Q: The target is a DNA polymerase Y-family little finger domain-containing protein.

Target sequence: MSDTSLLIELNQMIDYYISRNGYRPTRILLGYKSYTALMQDQHFAQDVINSALDPNKRKYKKLKIKVTKDDHQLELE

Starting minibinder sequence: SAAEQRELRRLKRKYLKIDSRLEAMLHGMLKNLPLSREKRQEARDLIAFVQEMKGMIRRAKTAFEVRAQAVTVADLAEVFLKEILSD

Folding the sequences together gives this model.
């Protein structure tokens, strides 16, 4: 995926998850380096920053985010 | 504009100062608290991360970028400090 950004990959994963399962994931698991990289994208960062003031309540596309100590985790639950 | 550049510099000073205080606190924890090997490594990892984020703040070209980096540091500090201080 030579031209795919991390945000594009995340959005494709969300869409696939919903398509396959018929419901939204419970949360997005993001390793801290993945989260840092995504926060460089203005669209992602704007959505996250506007979602909540409390770090424990941050969301992307209204999906809960859990930031983890794993470097590059990018998973849906 | 000149006003936008003054705001950008003001925000950089603010958040670089906050990050430097976090860095100093982490160094103090490593010096003064009886942390396990794992918790000591986590504190060192967070220090390295904060240093990297300070670099990103210095290079930021907009107030929004500075705010996004500040949120990132705050969120990661929450994750790491929660575990380091979980005794």
């Amino acid at each position: 995926m030579s031209d795919t950004s991390l945000l594009i990959e995340l959005n494709q994963m969300i869409d696939y998850y919903i398509s396959r399962n018929g419901y939204r994931p419970t949360r997005i698991l993001l390793g801290y380096k993945s989260y840092t990289a995504l926060m460089q994208d203005q669209h992602f960062a704007q959505d996250v920053i506007n979602s909540a003031l409390d770090p424990n309540k941050r969301k992307y596309k209204k999906l809960k985010i859990k930031v983890t100590k794993d470097d590059h985790q990018l998973e849906l639950e | 504009s000149a006003a936008e550049q003054r705001e950008l510099r003001r925000l950089k000073r603010k958040y670089l100062k906050i990050d430097s205080r976090l860095e100093a606190m982490l160094h103090g924890m490593l010096k003064n608290l009886p942390l396990s090997r794992e918790k000591r490594q986590e504190a060192r990892d967070l220090i390295a991360f904060v240093q990297e984020m300070k670099g990103m703040i210095r290079r930021a070209k907009t107030a929004f970028e500075v705010r996004a980096q500040a949120v990132t540091v705050a969120d990661l500090a929450e994750v790491f400090l929660k575990e380091i201080l979980s005794d």

A: All structures and binding effects here are model predictions, so experiments might show something different.

Q: My colleague thinks that mutating the binder's Glu83 to Ala gives poorer binding than the starting design. Is that so?

A: No, it is predicted to bind more strongly, and Ala83 is carried forward. Glu83, in helix 3, rests against the target's Lys69 and forms a salt bridge with it. Alanine keeps the packing without the bridge, so that charge pair appears dispensable, though the contacts don't explain the gain.

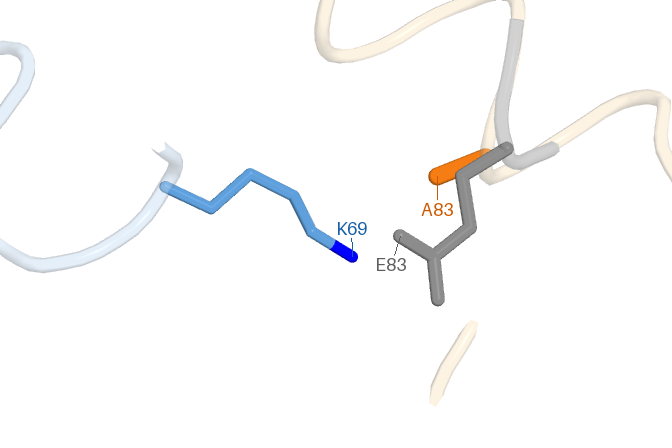
Glu83 to Ala beside the target's Lys69, with the old side chain gray, the new one orange and target residues blue. Only one of the repeated predictions is pictured each time, with dashes for its possible hydrogen bonds; the discussion ignores those that don't recur across predictions.

Q: Does Val71 to Asp disrupt the association of this new design with the target?

A: Yes, predicted association is severely disrupted. Val71, in helix 3, sits against the target's Met39 and Ile49, while the aspartate candidate has no reliable bound arrangement. Burying a charge against these nonpolar side chains is probably too costly.

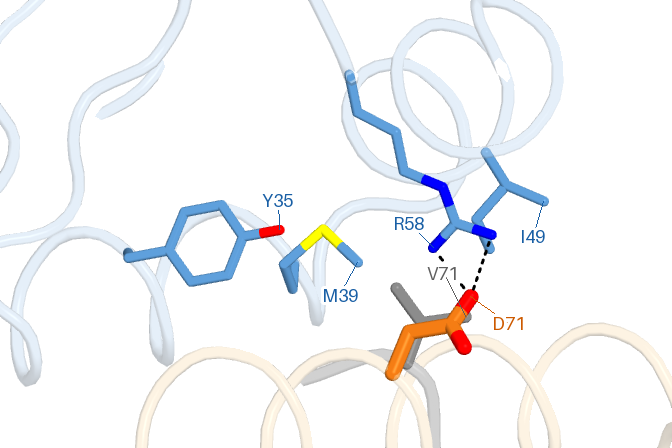
Val71 to Asp, with the target's Tyr35, Met39, Ile49 and Arg58.

Q: If we mutate Val71 to Tyr instead, do we lose affinity?

A: Yes, predicted affinity falls sharply. Again the binder cannot be placed with confidence. Tyrosine is uncharged but bulky, so the two mutations together suggest that the spot by the target's Met39 and Ile49 needs something both compact and nonpolar. Val71 stays.

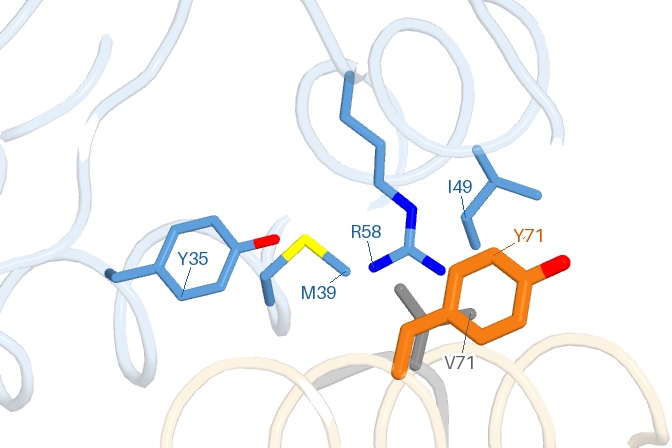
Val71 to Tyr among the target's Tyr35, Met39, Ile49 and Arg58.

Q: Is my colleague right to expect poorer binding from Ala68 to Ser?

A: Yes, computed binding is weaker. Ala68, in helix 3, only grazes the target's Met39, Ala45 and Ile49. Serine adds a hydrogen bond to the backbone of Met39, but this may not repay the cost of stripping water from a hydroxyl in such nonpolar surroundings.

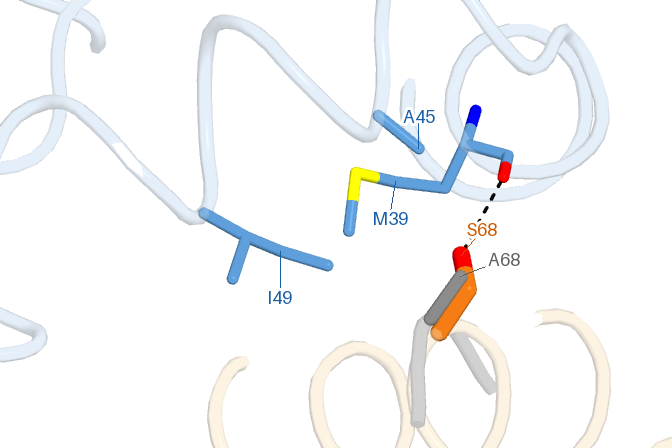
Ala68 to Ser near the target's Met39, Ala45 and Ile49.

Q: Does Phe80 to Gly disrupt association?

A: Yes, modelled association suffers greatly. The ring of Phe80 lies against the target's Tyr32 and Lys69, and with glycine no dependable binding mode emerges. The mutation removes a broad packing surface, and glycine's flexibility may also loosen helix 3.

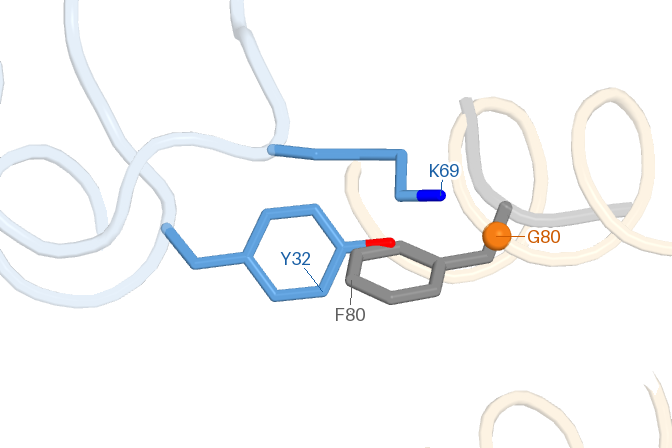
Phe80 to Gly beside the target's Tyr32 and Lys69.

Q: Do we lose affinity with Asp75 to Ile?

A: Yes, predicted affinity falls. Asp75, in helix 3, nestles against the target's Tyr35, Pro55 and Arg58, with a hydrogen bond to Tyr35 and a salt bridge to Arg58. Isoleucine touches Tyr35, Pro55 and Val67 but makes neither polar link. The binder's Val71 also loses the target's Ile49, and its Leu76 loses Tyr35. Nonpolar packing seems a poor substitute for matched polar partners here.

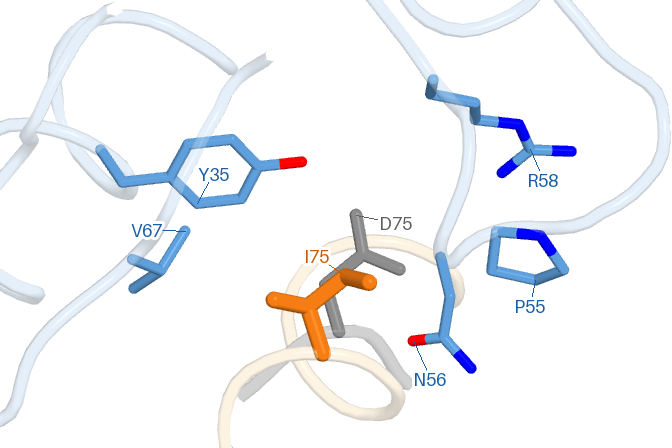
Asp75 to Ile, with the target's Tyr35, Pro55, Arg58 and Val67.

Q: My colleague suspects that Phe64 to Ala binds more poorly than the best design so far. Do you agree?

A: Yes, it is predicted to bind far more poorly. Phe64, in helix 3, covers Gln42, Ala45, Gln46 and Ile49 on a helical stretch of the target. Alanine holds no lasting contact, presumably because a methyl group cannot span what the ring covers.

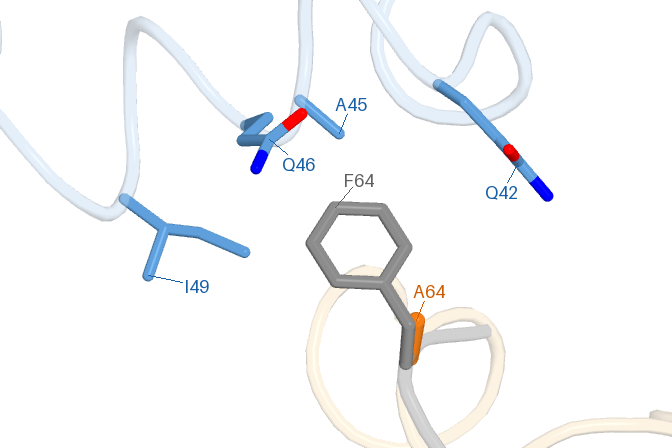
Phe64 to Ala facing the target's Gln42, Ala45, Gln46 and Ile49.

Q: Does Phe49 to Tyr interfere with association?

A: Yes, computed association is weaker. In the best design so far, Phe49 of helix 2 leans on the target's Thr36, whereas tyrosine meets Tyr32 instead. The binder's Val71 gains the target's Arg58, while its Asp75 loses Pro55. The added hydroxyl may shift how the binder sits.

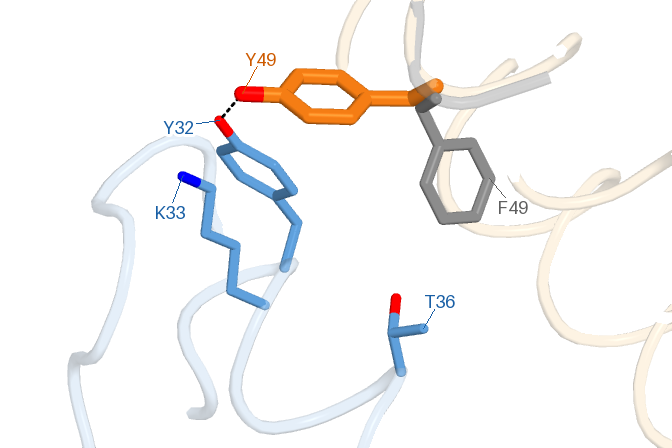
Phe49 to Tyr near the target's Tyr32, Lys33 and Thr36.

Q: If we mutate Glu78 to Asn, do we lose affinity?

A: No, we are predicted to gain it, and Asn78 joins Ala83 in the best design so far. Glu78, in helix 3, hydrogen bonds to Asn56 in a target loop. Asparagine keeps that bond and also contacts the neighboring Pro55, so a shorter, neutral amide may fit the loop more closely.

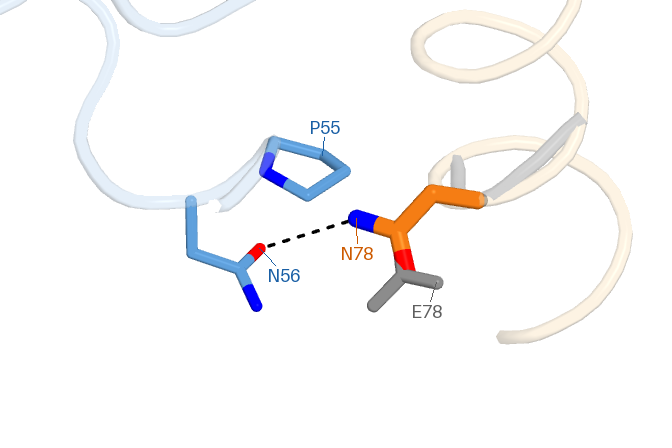
Glu78 to Asn beside the target's Pro55 and Asn56.

Q: Is it true, as my colleague thinks, that going on from Asn78 to Asp weakens binding?

A: Yes, predicted binding is much weaker. Aspartate loses the hydrogen bond and only brushes the target's Pro55 and Asn56. It matches asparagine in size, but is charged and cannot donate a hydrogen bond. Since the longer glutamate does bond to Asn56, the trouble may be a carboxylate on so short a side chain.

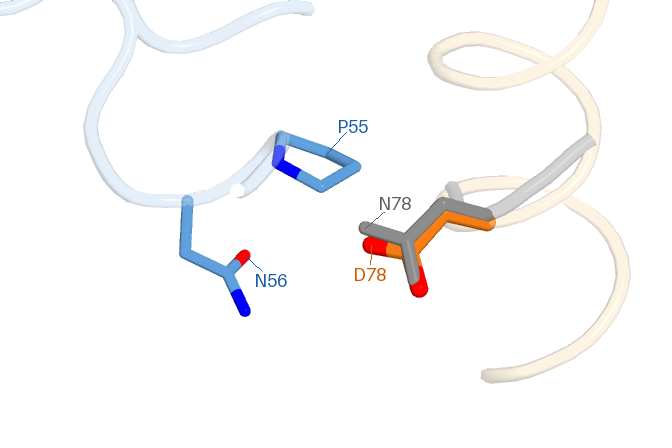
Asn78 to Asp, with the target's Pro55 and Asn56.

Q: Does Leu76 to Phe disrupt association?

A: Yes, modelled association is badly disrupted. Leu76, in helix 3, contacts the target's Tyr32 and Tyr35, and phenylalanine keeps only Tyr32. The binder's Phe80 loses Tyr32, its Phe49 trades the target's Thr36 for Tyr32, and its Met56 picks up Thr36. The larger ring probably crowds its neighbors.

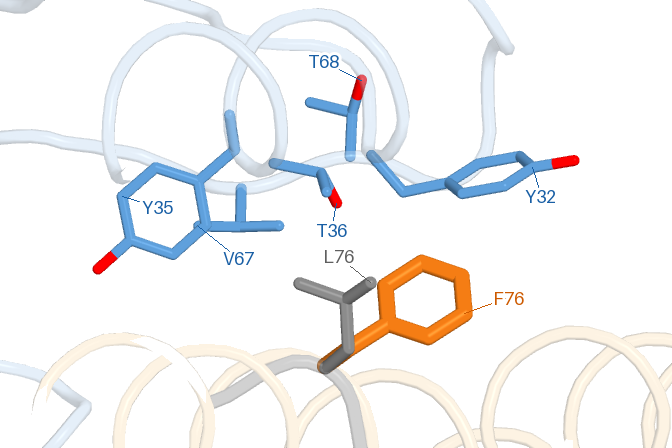
Leu76 to Phe among the target's Tyr32, Tyr35, Thr36, Val67 and Thr68.

Q: Does Met53 to His cost us affinity?

A: Yes, computed affinity drops. Met53, in helix 2, makes only light contact with the target's Thr36, and histidine has no stable partner. The binder's Asn78 also loses the target's Pro55, and its Lys82 loses a hydrogen bond to Asn56, so the effect may be partly indirect.

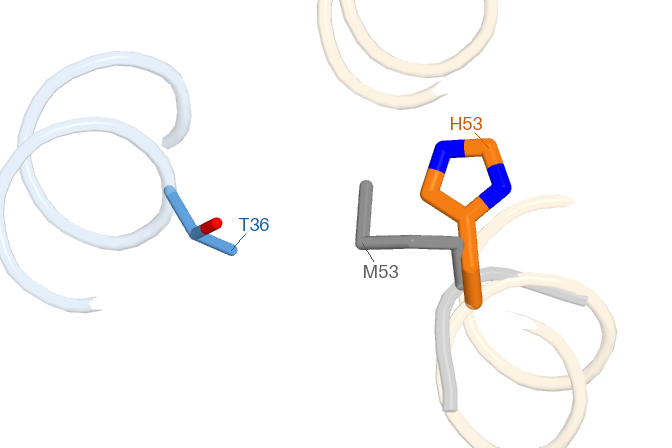
Met53 to His near the target's Thr36.

Q: My colleague expects Leu76 to Val to bind more poorly than the best design so far. Does it?

A: No, it is predicted to bind more strongly, and Val76 is carried forward. Valine keeps the target's Tyr32 and gives up Tyr35, while the binder's Thr72 now reaches Tyr35 and its Phe49 reaches Tyr32. Set beside the phenylalanine candidate, this suggests that less bulk at position 76 lets neighboring side chains settle against the target.

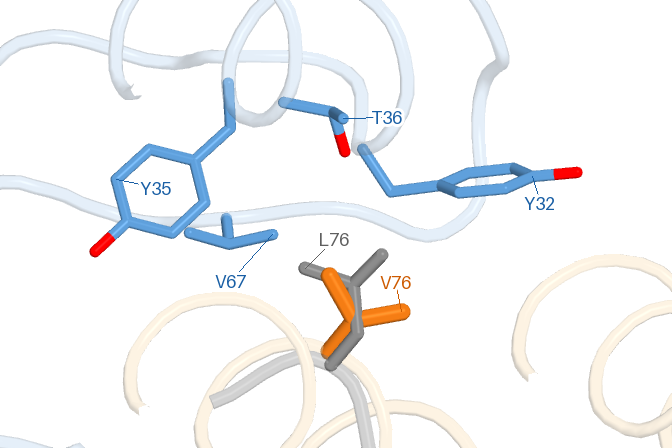
Leu76 to Val, with the target's Tyr32, Tyr35, Thr36 and Val67.

Q: Does Met56 to Arg disrupt association?

A: No, predicted association is essentially unaffected, and Met56 stays. This helix 2 methionine rests on the target's Gln40, whereas arginine hydrogen bonds to it. One kind of contact apparently offsets the other.

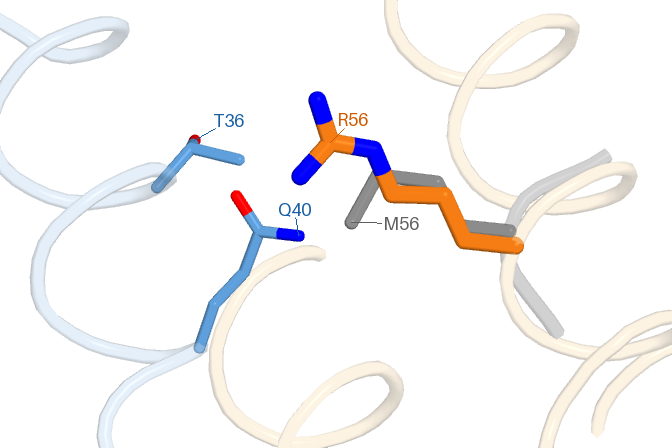
Met56 to Arg beside the target's Thr36 and Gln40.

Q: If we mutate Lys82 to Thr, do we lose affinity?

A: No, computed affinity is about the same, and Lys82 stays. The lysine, in helix 3, hydrogen bonds to the target's Asn56, while threonine makes no consistent contact. That bond seems to add little, perhaps because the binder's Asn78 already engages Asn56.

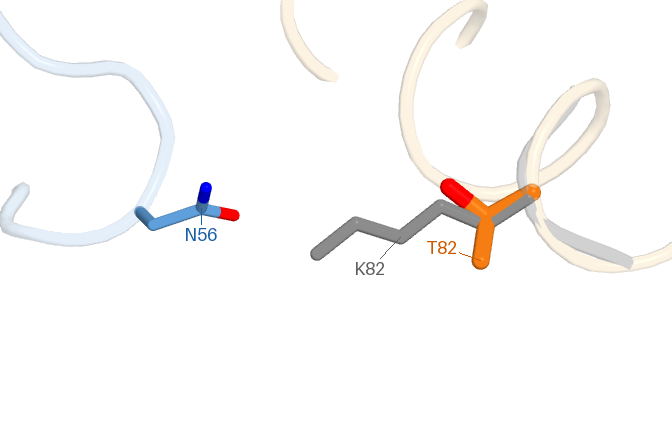
Lys82 to Thr near the target's Asn56.

Q: Is my colleague right that Glu42 to Asp weakens binding?

A: No, predicted binding is comparable, and Glu42 stays. From helix 2, either acid lies against the target's Lys69 and forms a salt bridge with it. The flexible lysine can probably accommodate both lengths.

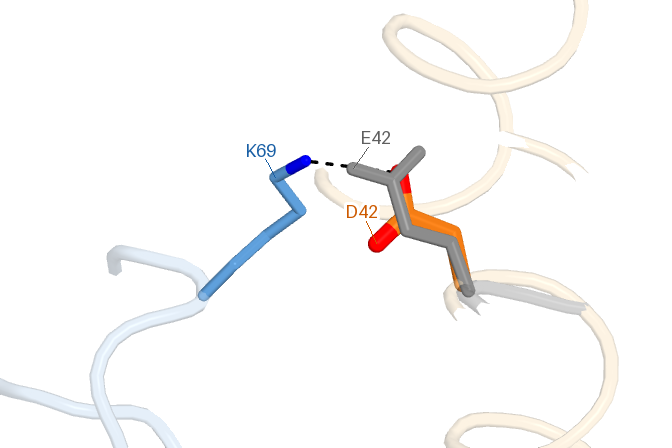
Glu42 to Asp beside the target's Lys69.

Q: Which candidate is best overall?

A: The one combining Leu76 to Val, Glu78 to Asn and Glu83 to Ala. It is predicted to bind far better than the starting design, with a confidently modelled interface.

Final sequence: SAAEQRELRRLKRKYLKIDSRLEAMLHGMLKNLPLSREKRQEARDLIAFVQEMKGMIRRAKTAFEVRAQAVTVADVANVFLKAILSD

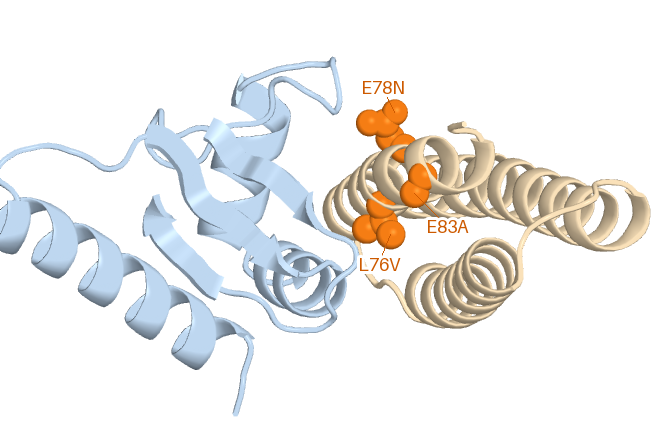
The whole final complex, with the target pale blue, the binder pale orange and side chains that differ from the start as orange spheres.

Q: What does this target want from a binder?

A: The predictions favor an interface carried mainly by helix 3. It needs large rings at Phe64, over the target's Gln42, Ala45, Gln46 and Ile49, and at Phe80, against the target's Tyr32 and Lys69. Between them, small nonpolar side chains do best: Ala68, Val71 and Val76. The favored polar residues are Asp75, paired with the target's Tyr35 and Arg58, and a neutral Asn78 facing the target's Asn56.

In helix 2, the predictions prefer Phe49 and Met53 near the target's Thr36 to the more polar alternatives tried. Binder positions 42, 56 and 82 each tolerate the one substitution examined, and alanine beats glutamate at 83. The changes to avoid, as modelled, are removing the rings at 64 or 80, adding a hydroxyl at 49 or 68, putting an acid or a bulky ring at 71, making 75 nonpolar, enlarging 76, and placing aspartate at 78.